User: A loop aspartate, flanked by tyrosine and isoleucine, marks this site on a 4Fe-4S ferredoxin-type domain-containing protein from Chloroflexota.

The target is: MTLAVPANRRAMLDRMTGQYSRDIIVDATRCSACMKCVEACKVAIAHEHPTREPVARITIKPAASEGSLHLPLLCRNCAEAPCVVACMTACRIRDGSGWVTTDYSRCVGCWMCVMTCPFGAIEAVHEEGLARKCDGCTSYDIPPCVAVCEPGALQVASYGNFAHERRQRFGARARSTSLPG

The starting nanobody is: QVQLVESGGGVVQTGDSLMLSCTVSGHISSSAIIGWFRQTPRKQREFVAAIMWEIGLPIYGNSVKGRFTVSRDNAKNMVYLRMNSLKPEDTAVYFCAVLNYGGYRVYYDDEYDYWGQGTQVTVSS

This is the structural model for those sequences.
């Protein structure tokens, strides 16, 4: 029978075809800046690392002006991840879950990943000498940040399915409204 | 397969406290979410509160925030809803439910796979 593709390569192939289903999708048009996701992330971190001060791995950039969007900022789980390339100690690797994860025992606090992330999703924690990043909470059925997000600004989905649903909703509205973007 | 049994409902007066229990049996994932919903005579089921089983993260509906607390006991497979400062508006049938696999919209009752039979809470003035 067909020889199995290694799990990390399978996840990469699924992303290229839009079938990888564990991305955390951001729909900023739904974000109310309630901060529940930040607090939920801290709770999960405190559970996993009870001796450390929890530092959330998601932030909310508030809208710059009335009518603009609040922006949840977290790891986008990039297919061509700059943080992996920048990490010279190989602490950032894509594992079998399909997320870029971190072996913090290898982190030396050089901040290259902080400087290279295009989304500002990596926090330099000077007290610990570590650069901390969202790992997608793939060990959870539902990431805590998604679970608490009542308006649905954070969702677990494939980007392909999300885009398809958006096109369907746009098609239903196109009779009466202008096209978005 | 998951089975849920609520208990602890009853008749109380405005301002009283009451604690509901939900016994959960069967296979649940460590990240399962146990939710409480209520149904008033007006018929729409309303999200009350939920808890992420493994980490104990509580999630509250807006109408009950600050008055209700949700907790769980992993060893006994139980979830609790402590209701303080009860109002006549809290009168409802209370259900516990499990969001086990495939669901992630915690506030929506159609995402929950398994439901208990409900327990009546009546708050008199």
């Amino acid at each position: 029978m067909t020889l199995a593709v290694p799990a990390n390569r399978r996840a990469m192939l699924d992303r290229m075809t839009g079938q990888y289903s564990r991305d955390i999708i951001v729909d900023a048009t739904r974000c109310s800046a309630c901060m529940k996701c930040v607090e939920a992330c801290k709770v999960a971190i405190a559970h996993e690392h009870p001796t450390r001060e929890p530092v959330a791995r998601i932030t909310i950039k508030p809208a710059a002006s009335e009518g603009s969007l609040h922006l949840p900022l977290l790891c986008r789980n990039c297919a061509e991840a700059p943080c992996v390339v920048a990490c010279m100690t190989a602490c950032r690797i894509r594992d079998g879950s399909g997320w870029v994860t971190t072996d913090y025992s290898r982190c030396v606090g050089c901040w290259m990943c902080v400087m290279t992330c295009p989304f500002g999703a990596i926090e330099a924690v000077h007290e610990e000498g570590l650069a901390r990043k969202c790992d997608g909470c793939t060990s959870y059925d539902i990431p805590p940040c998604v679970a608490v997000c009542e308006p649905g600004a954070l969702q677990v989905a494939s980007y392909g399915n999300f885009a398809h649903e958006r096109r369907q909703r746009f098609g239903a509205r196109a009779r009466s409204t202008s096209l978005p973007g | 397969q998951v089975q849920l049994v609520e208990s602890g409902g009853g008749v109380v007066q405005t301002g009283d406290s009451l604690m509901l229990s939900c016994t959960v049996s069967g296979h649940i994932s460590s990240s399962a979410i146990i939710g409480w919903f209520r149904q008033t005579p007006r018929k729409q089921r309303e999200f009350v509160a939920a808890i992420m089983w493994e980490i104990g993260l509580p999630i509250y509906g807006n109408s009950v925030k600050g008055r209700f607390t949700v907790s769980r006991d992993n060893a006994k497979n139980m979830v609790y809803l402590r209701m303080n400062s009860l109002k006549p508006e809290d009168t409802a049938v209370y259900f516990c439910a499990v969001l086990n696999y495939g669901g992630y919209r915690v506030y929506y009752d159609d995402e929950y796979d398994y439901w208990g039979q409900g327990t009546q809470v009546t708050v008199s003035s």

Reply: Structures and outcomes alike are computed predictions, with no binding measurements behind them. Numbering runs sequentially along each chain, without an antibody scheme.

User: The binder's Ala32, in CDR1, only grazes target Asp141. What does p.Ala32Arg do to the interaction?

Reply: It tightens the predicted interaction, and this variant becomes the baseline. Arginine also just grazes Asp141, so contacts don't explain the gain; longer-range charge attraction might.

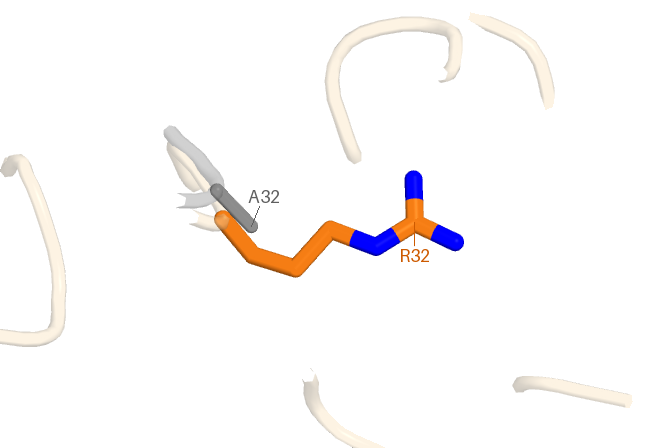
Close-up of p.Ala32Arg, old side chain gray and new orange, with no target residue (blue elsewhere) near enough to draw. In every panel, a dashed line is a polar contact in that particular model; a bond that most other predictions lack is treated as absent in the text.

User: Leu57 in CDR2 rests against target Ala40, Val43, Pro144 and Val148. Is p.Leu57Gln a stronger binder, a weaker one, or unchanged?

Reply: A far weaker binder, as modelled. The nanobody cannot be placed reliably, perhaps because a polar amide suits this hydrophobic patch poorly.

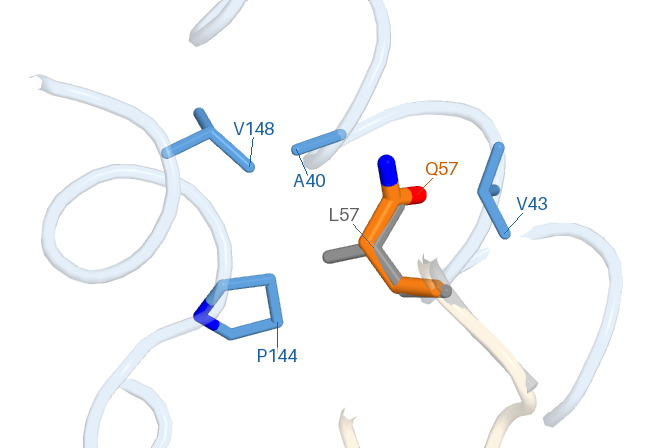
p.Leu57Gln with target Ala40, Val43, Pro144 and Val148.

User: Ser31 in CDR1 touches target Asp141. How does p.Ser31Ile compare with the baseline?

Reply: Its predicted affinity falls far short. Isoleucine finds no lasting partner, and although binder Arg32 settles against target Asp141 and Ile142, binder Met52 loses Tyr140 and Leu57 loses Pro144. A branched hydrophobe may fit this polar edge badly.

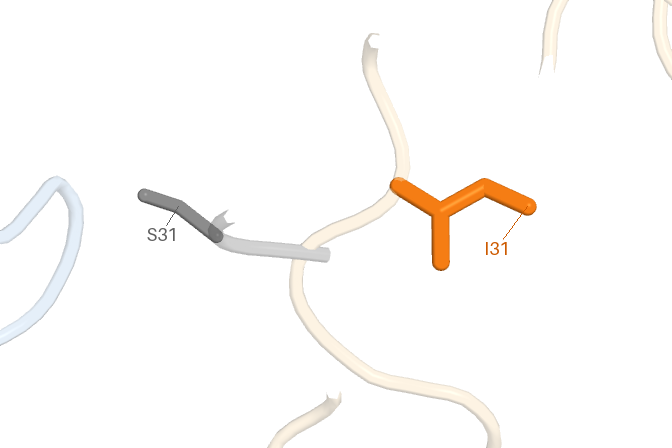
p.Ser31Ile, with the old binder laid onto the new pose.

User: Ser31 meets target Asp141; in CDR2, Ile55 meets target Ala44, His47, Tyr140 and Pro144, and Ile59 meets Ala147 and Val148. Does p.Ser31His/p.Ile55Leu/p.Ile59Phe strengthen binding?

Reply: No, predicted binding gets much weaker. No dependable arrangement emerges, and the blame cannot be assigned to one substitution.

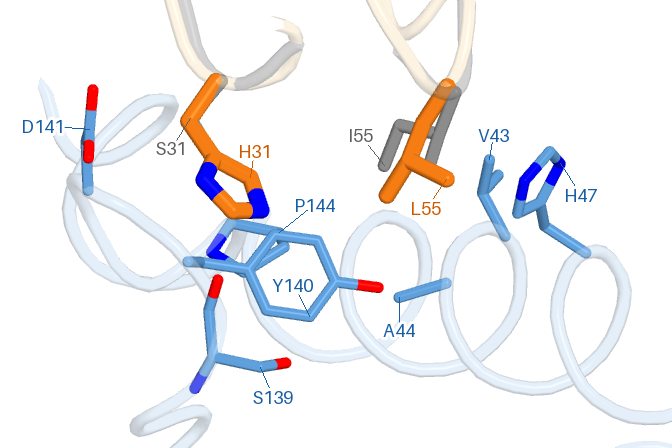
p.Ser31His/p.Ile55Leu laid onto the earlier pose, near target His47, Tyr140 and Asp141.

User: Does p.Ser31Lys, replacing that same serine beside target Asp141, reduce affinity?

Reply: No, predicted affinity increases, and lysine joins Arg32 in the baseline. It lies against target Ser139 instead. A flexible, positive side chain plausibly suits this polar, acidic neighborhood.

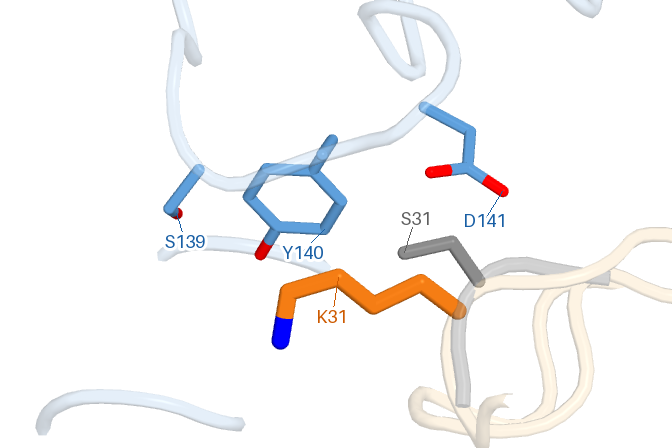
p.Ser31Lys with target Ser139, Tyr140 and Asp141.

User: Asp110 in CDR3 has no consistent target contact. What does p.Asp110Ser do?

Reply: Nothing notable; the modelled interaction holds. Serine is equally unengaged, and the baseline keeps aspartate.

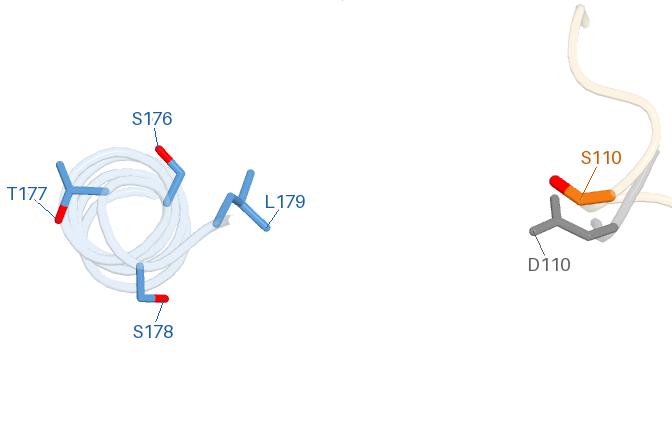
p.Asp110Ser with target Ser176 through Leu179.

User: Leu57 now touches target Ala40, Val43 and Pro144. On this baseline, is p.Leu57Gln stronger, weaker or unchanged?

Reply: Far weaker, by prediction. Glutamine reaches target Ala40, Val43 and Val148, but these side chains offer no hydrogen bonds, probably making its amide costly to bury.

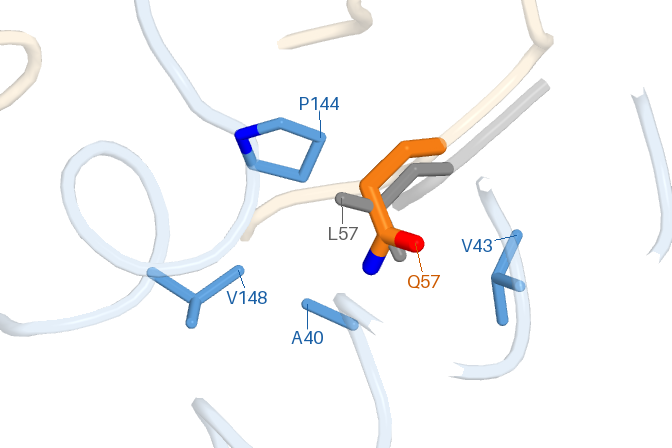
p.Leu57Gln amid target Ala40, Val43, Pro144 and Val148.

User: Ile33 in CDR1 leans on target Ile142, while CDR3's Asn100 and Glu111 lack stable target contacts. How does p.Ile33Thr/p.Asn100Gly/p.Glu111Asp compare?

Reply: It outperforms the baseline in the predictions, and all three substitutions carry forward. Thr33 hydrogen-bonds to target Asp141 through both backbone and side chain, while Gly100 and Asp111 remain unengaged. Binder Lys31 gains contact with target Tyr140 and a backbone-to-backbone hydrogen bond with Asp141, and binder Met52 reaches Ile142. This polar network is a plausible cause, though no variant isolates threonine.

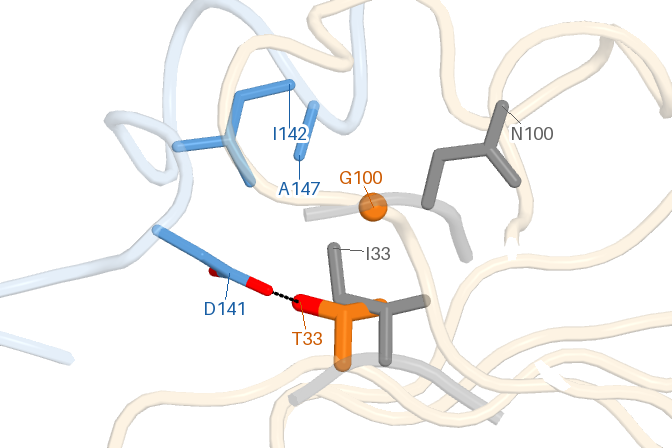
p.Ile33Thr/p.Asn100Gly with target Asp141, Ile142 and Ala147.

User: Arg32 still only brushes target Asp141. Does p.Arg32Phe strengthen binding?

Reply: No, computed binding gets much weaker. Phenylalanine brushes Asp141 too, but the backbones of binder Lys31 and Thr33 lose their hydrogen bonds to it. Lys31 also trades target Tyr140 for a hydrogen bond to Ser139's backbone. Arginine may help position its neighbors.

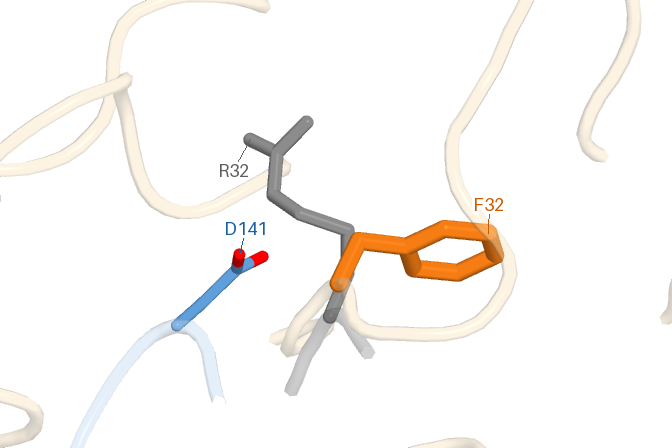
p.Arg32Phe with target Asp141.

User: Ile55 nestles among target Val43, Ala44, His47, Tyr140 and Pro144. Does p.Ile55Glu reduce affinity?

Reply: Yes, predicted affinity drops sharply. Glutamate keeps only Tyr140, binder Glu54 loses target His47, and binder Lys31 loses its backbone bond to Asp141. Binder Tyr104 gains target Val146 and Gln155 without compensating. This largely nonpolar pocket probably resists a buried charge.

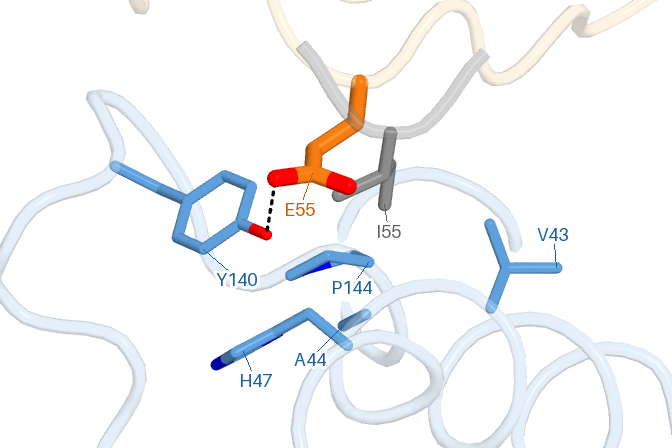
p.Ile55Glu with target Val43, Ala44, His47, Tyr140 and Pro144.

User: Lys31 touches target Ser139 and Tyr140 and bonds to Asp141's backbone. What does p.Lys31Arg do?

Reply: Nothing notable; the predicted interaction holds, so lysine stays. Arginine keeps those contacts, adding a salt bridge to target Glu48 and hydrogen bonds to Ser139 and Tyr140. Competition from water may cancel their benefit.

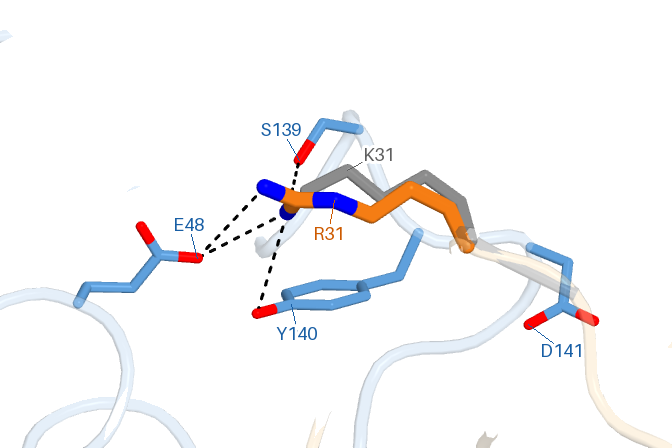
p.Lys31Arg with target Glu48, Ser139, Tyr140 and Asp141.

User: Lys31 lines target Ser139 through Asp141, Arg32 skims Asp141, and Leu57 covers target Ala40, Val43 and Pro144. Is p.Lys31Leu/p.Arg32His/p.Leu57Phe stronger, weaker or unchanged?

Reply: Much weaker, as computed, with no trustworthy placement. Lost positive charge or crowding by phenylalanine could contribute, but their effects cannot be separated.

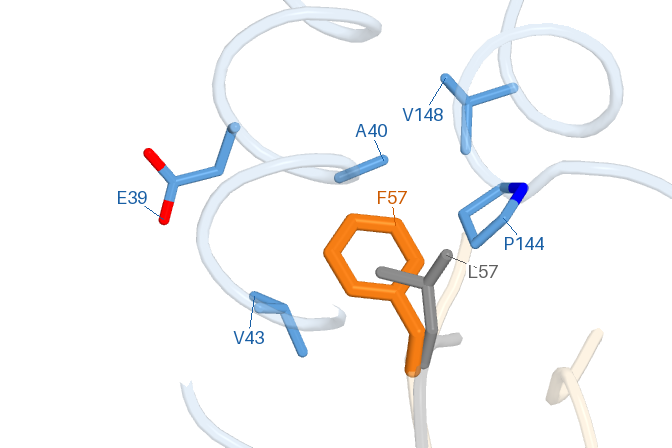
p.Leu57Phe with target Glu39, Ala40, Val43, Pro144 and Val148.

User: Tyr107 in CDR3 lies against target Glu150. How does p.Tyr107Phe compare?

Reply: It closely matches the baseline in predicted affinity and is not kept. The ring still meets Glu150, suggesting the hydroxyl is dispensable.

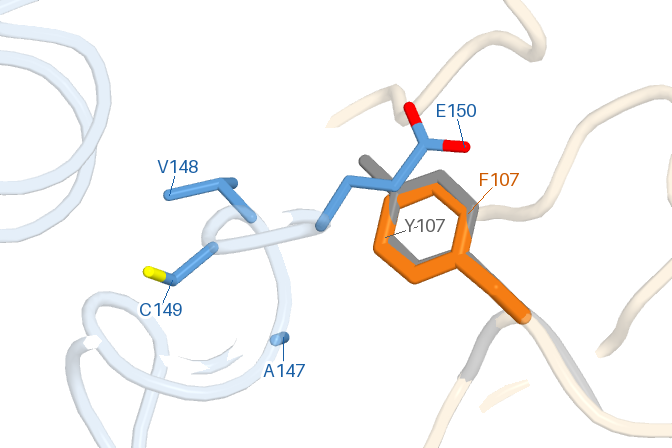
p.Tyr107Phe with target Ala147 through Glu150.

User: Tyr104 in CDR3 touches target Arg22, Ile142 and Val156. Does p.Tyr104Arg strengthen binding?

Reply: No, modelled binding stays about the same, and tyrosine remains. Arginine retains only Val156 but hydrogen-bonds to its backbone, while binder Glu54 nears the like-charged target Glu48. Gains and losses may balance.

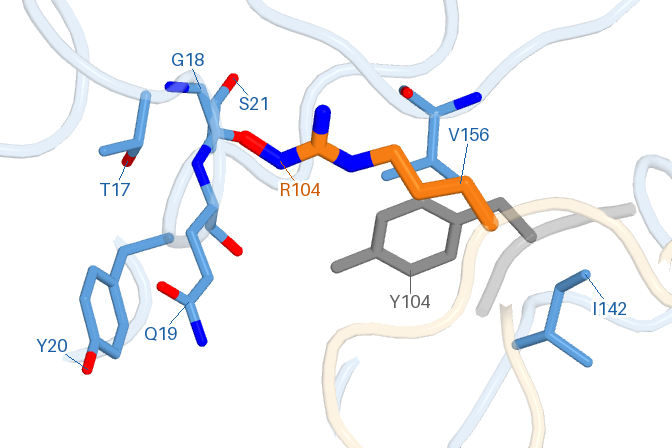
p.Tyr104Arg with target Thr17 through Ser21, Ile142 and Val156.

User: Ile59 sits against target Ala147 and Val148. Does p.Ile59Ala reduce affinity?

Reply: Yes, expected affinity decreases greatly. Alanine scarcely reaches Ala147, and the nanobody shifts position. Isoleucine's bulk probably braces it against this helix.

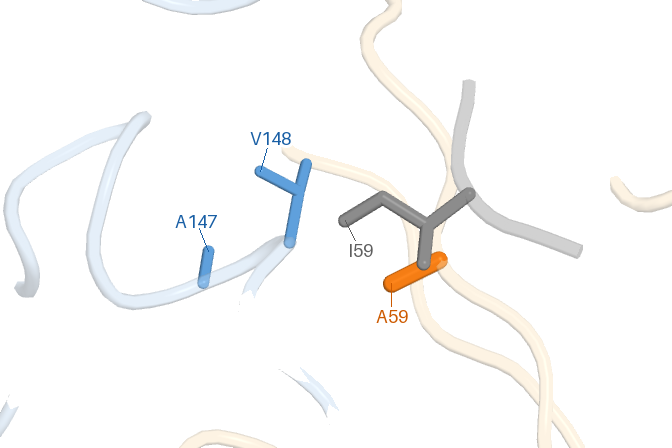
p.Ile59Ala with target Ala147 and Val148.

User: Arg32 makes only glancing contact with target Asp141. What does p.Arg32Ser do?

Reply: It loosens the predicted interaction. Serine's contact is just as faint. Binder Lys31 moves from target Tyr140 onto Asp141, and both it and Thr33 lose their backbone hydrogen bonds to that aspartate. As with phenylalanine, this suggests arginine supports the loop indirectly.

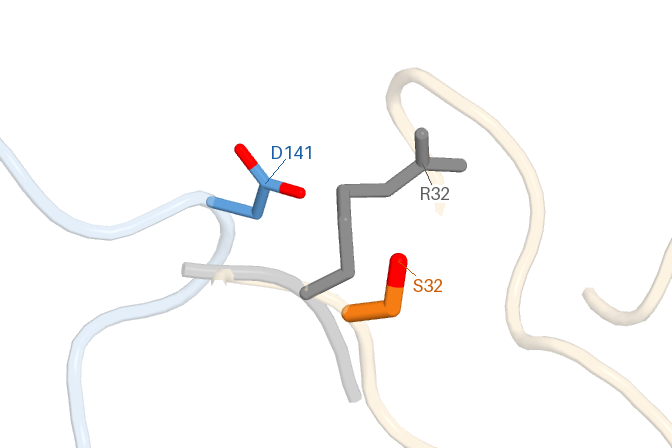
p.Arg32Ser with target Asp141.

User: Which design is best overall?

Reply: The variant p.Ser31Lys/p.Ala32Arg/p.Ile33Thr/p.Asn100Gly/p.Glu111Asp, predicted to bind far better than the start, with a confidently modelled interface.

Its sequence is: QVQLVESGGGVVQTGDSLMLSCTVSGHISSKRTIGWFRQTPRKQREFVAAIMWEIGLPIYGNSVKGRFTVSRDNAKNMVYLRMNSLKPEDTAVYFCAVLGYGGYRVYYDDDYDYWGQGTQVTVSS

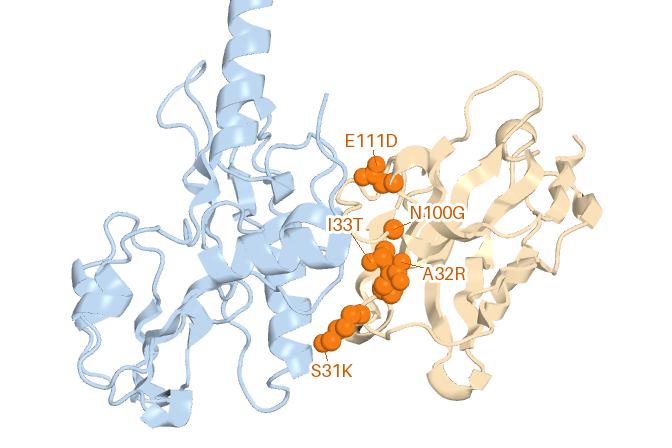
The final complex, target pale blue and binder pale orange, with side chains that differ from the start as orange spheres.

User: What does this target want from a binder?

Reply: The predictions favor sizeable aliphatic side chains at binder positions 55, 57 and 59, covering the target's helical patch around Val43, Pro144 and Ala147. Beside target Asp141, they favor a polar, positive CDR1: lysine or arginine at 31, arginine at 32 despite its faint contact, and possibly threonine at 33. CDR3 looks more tolerant at 104, 107 and 110. They argue against acidic or polar replacements at 55 and 57, shrinking 59, isoleucine at 31, and giving up Arg32.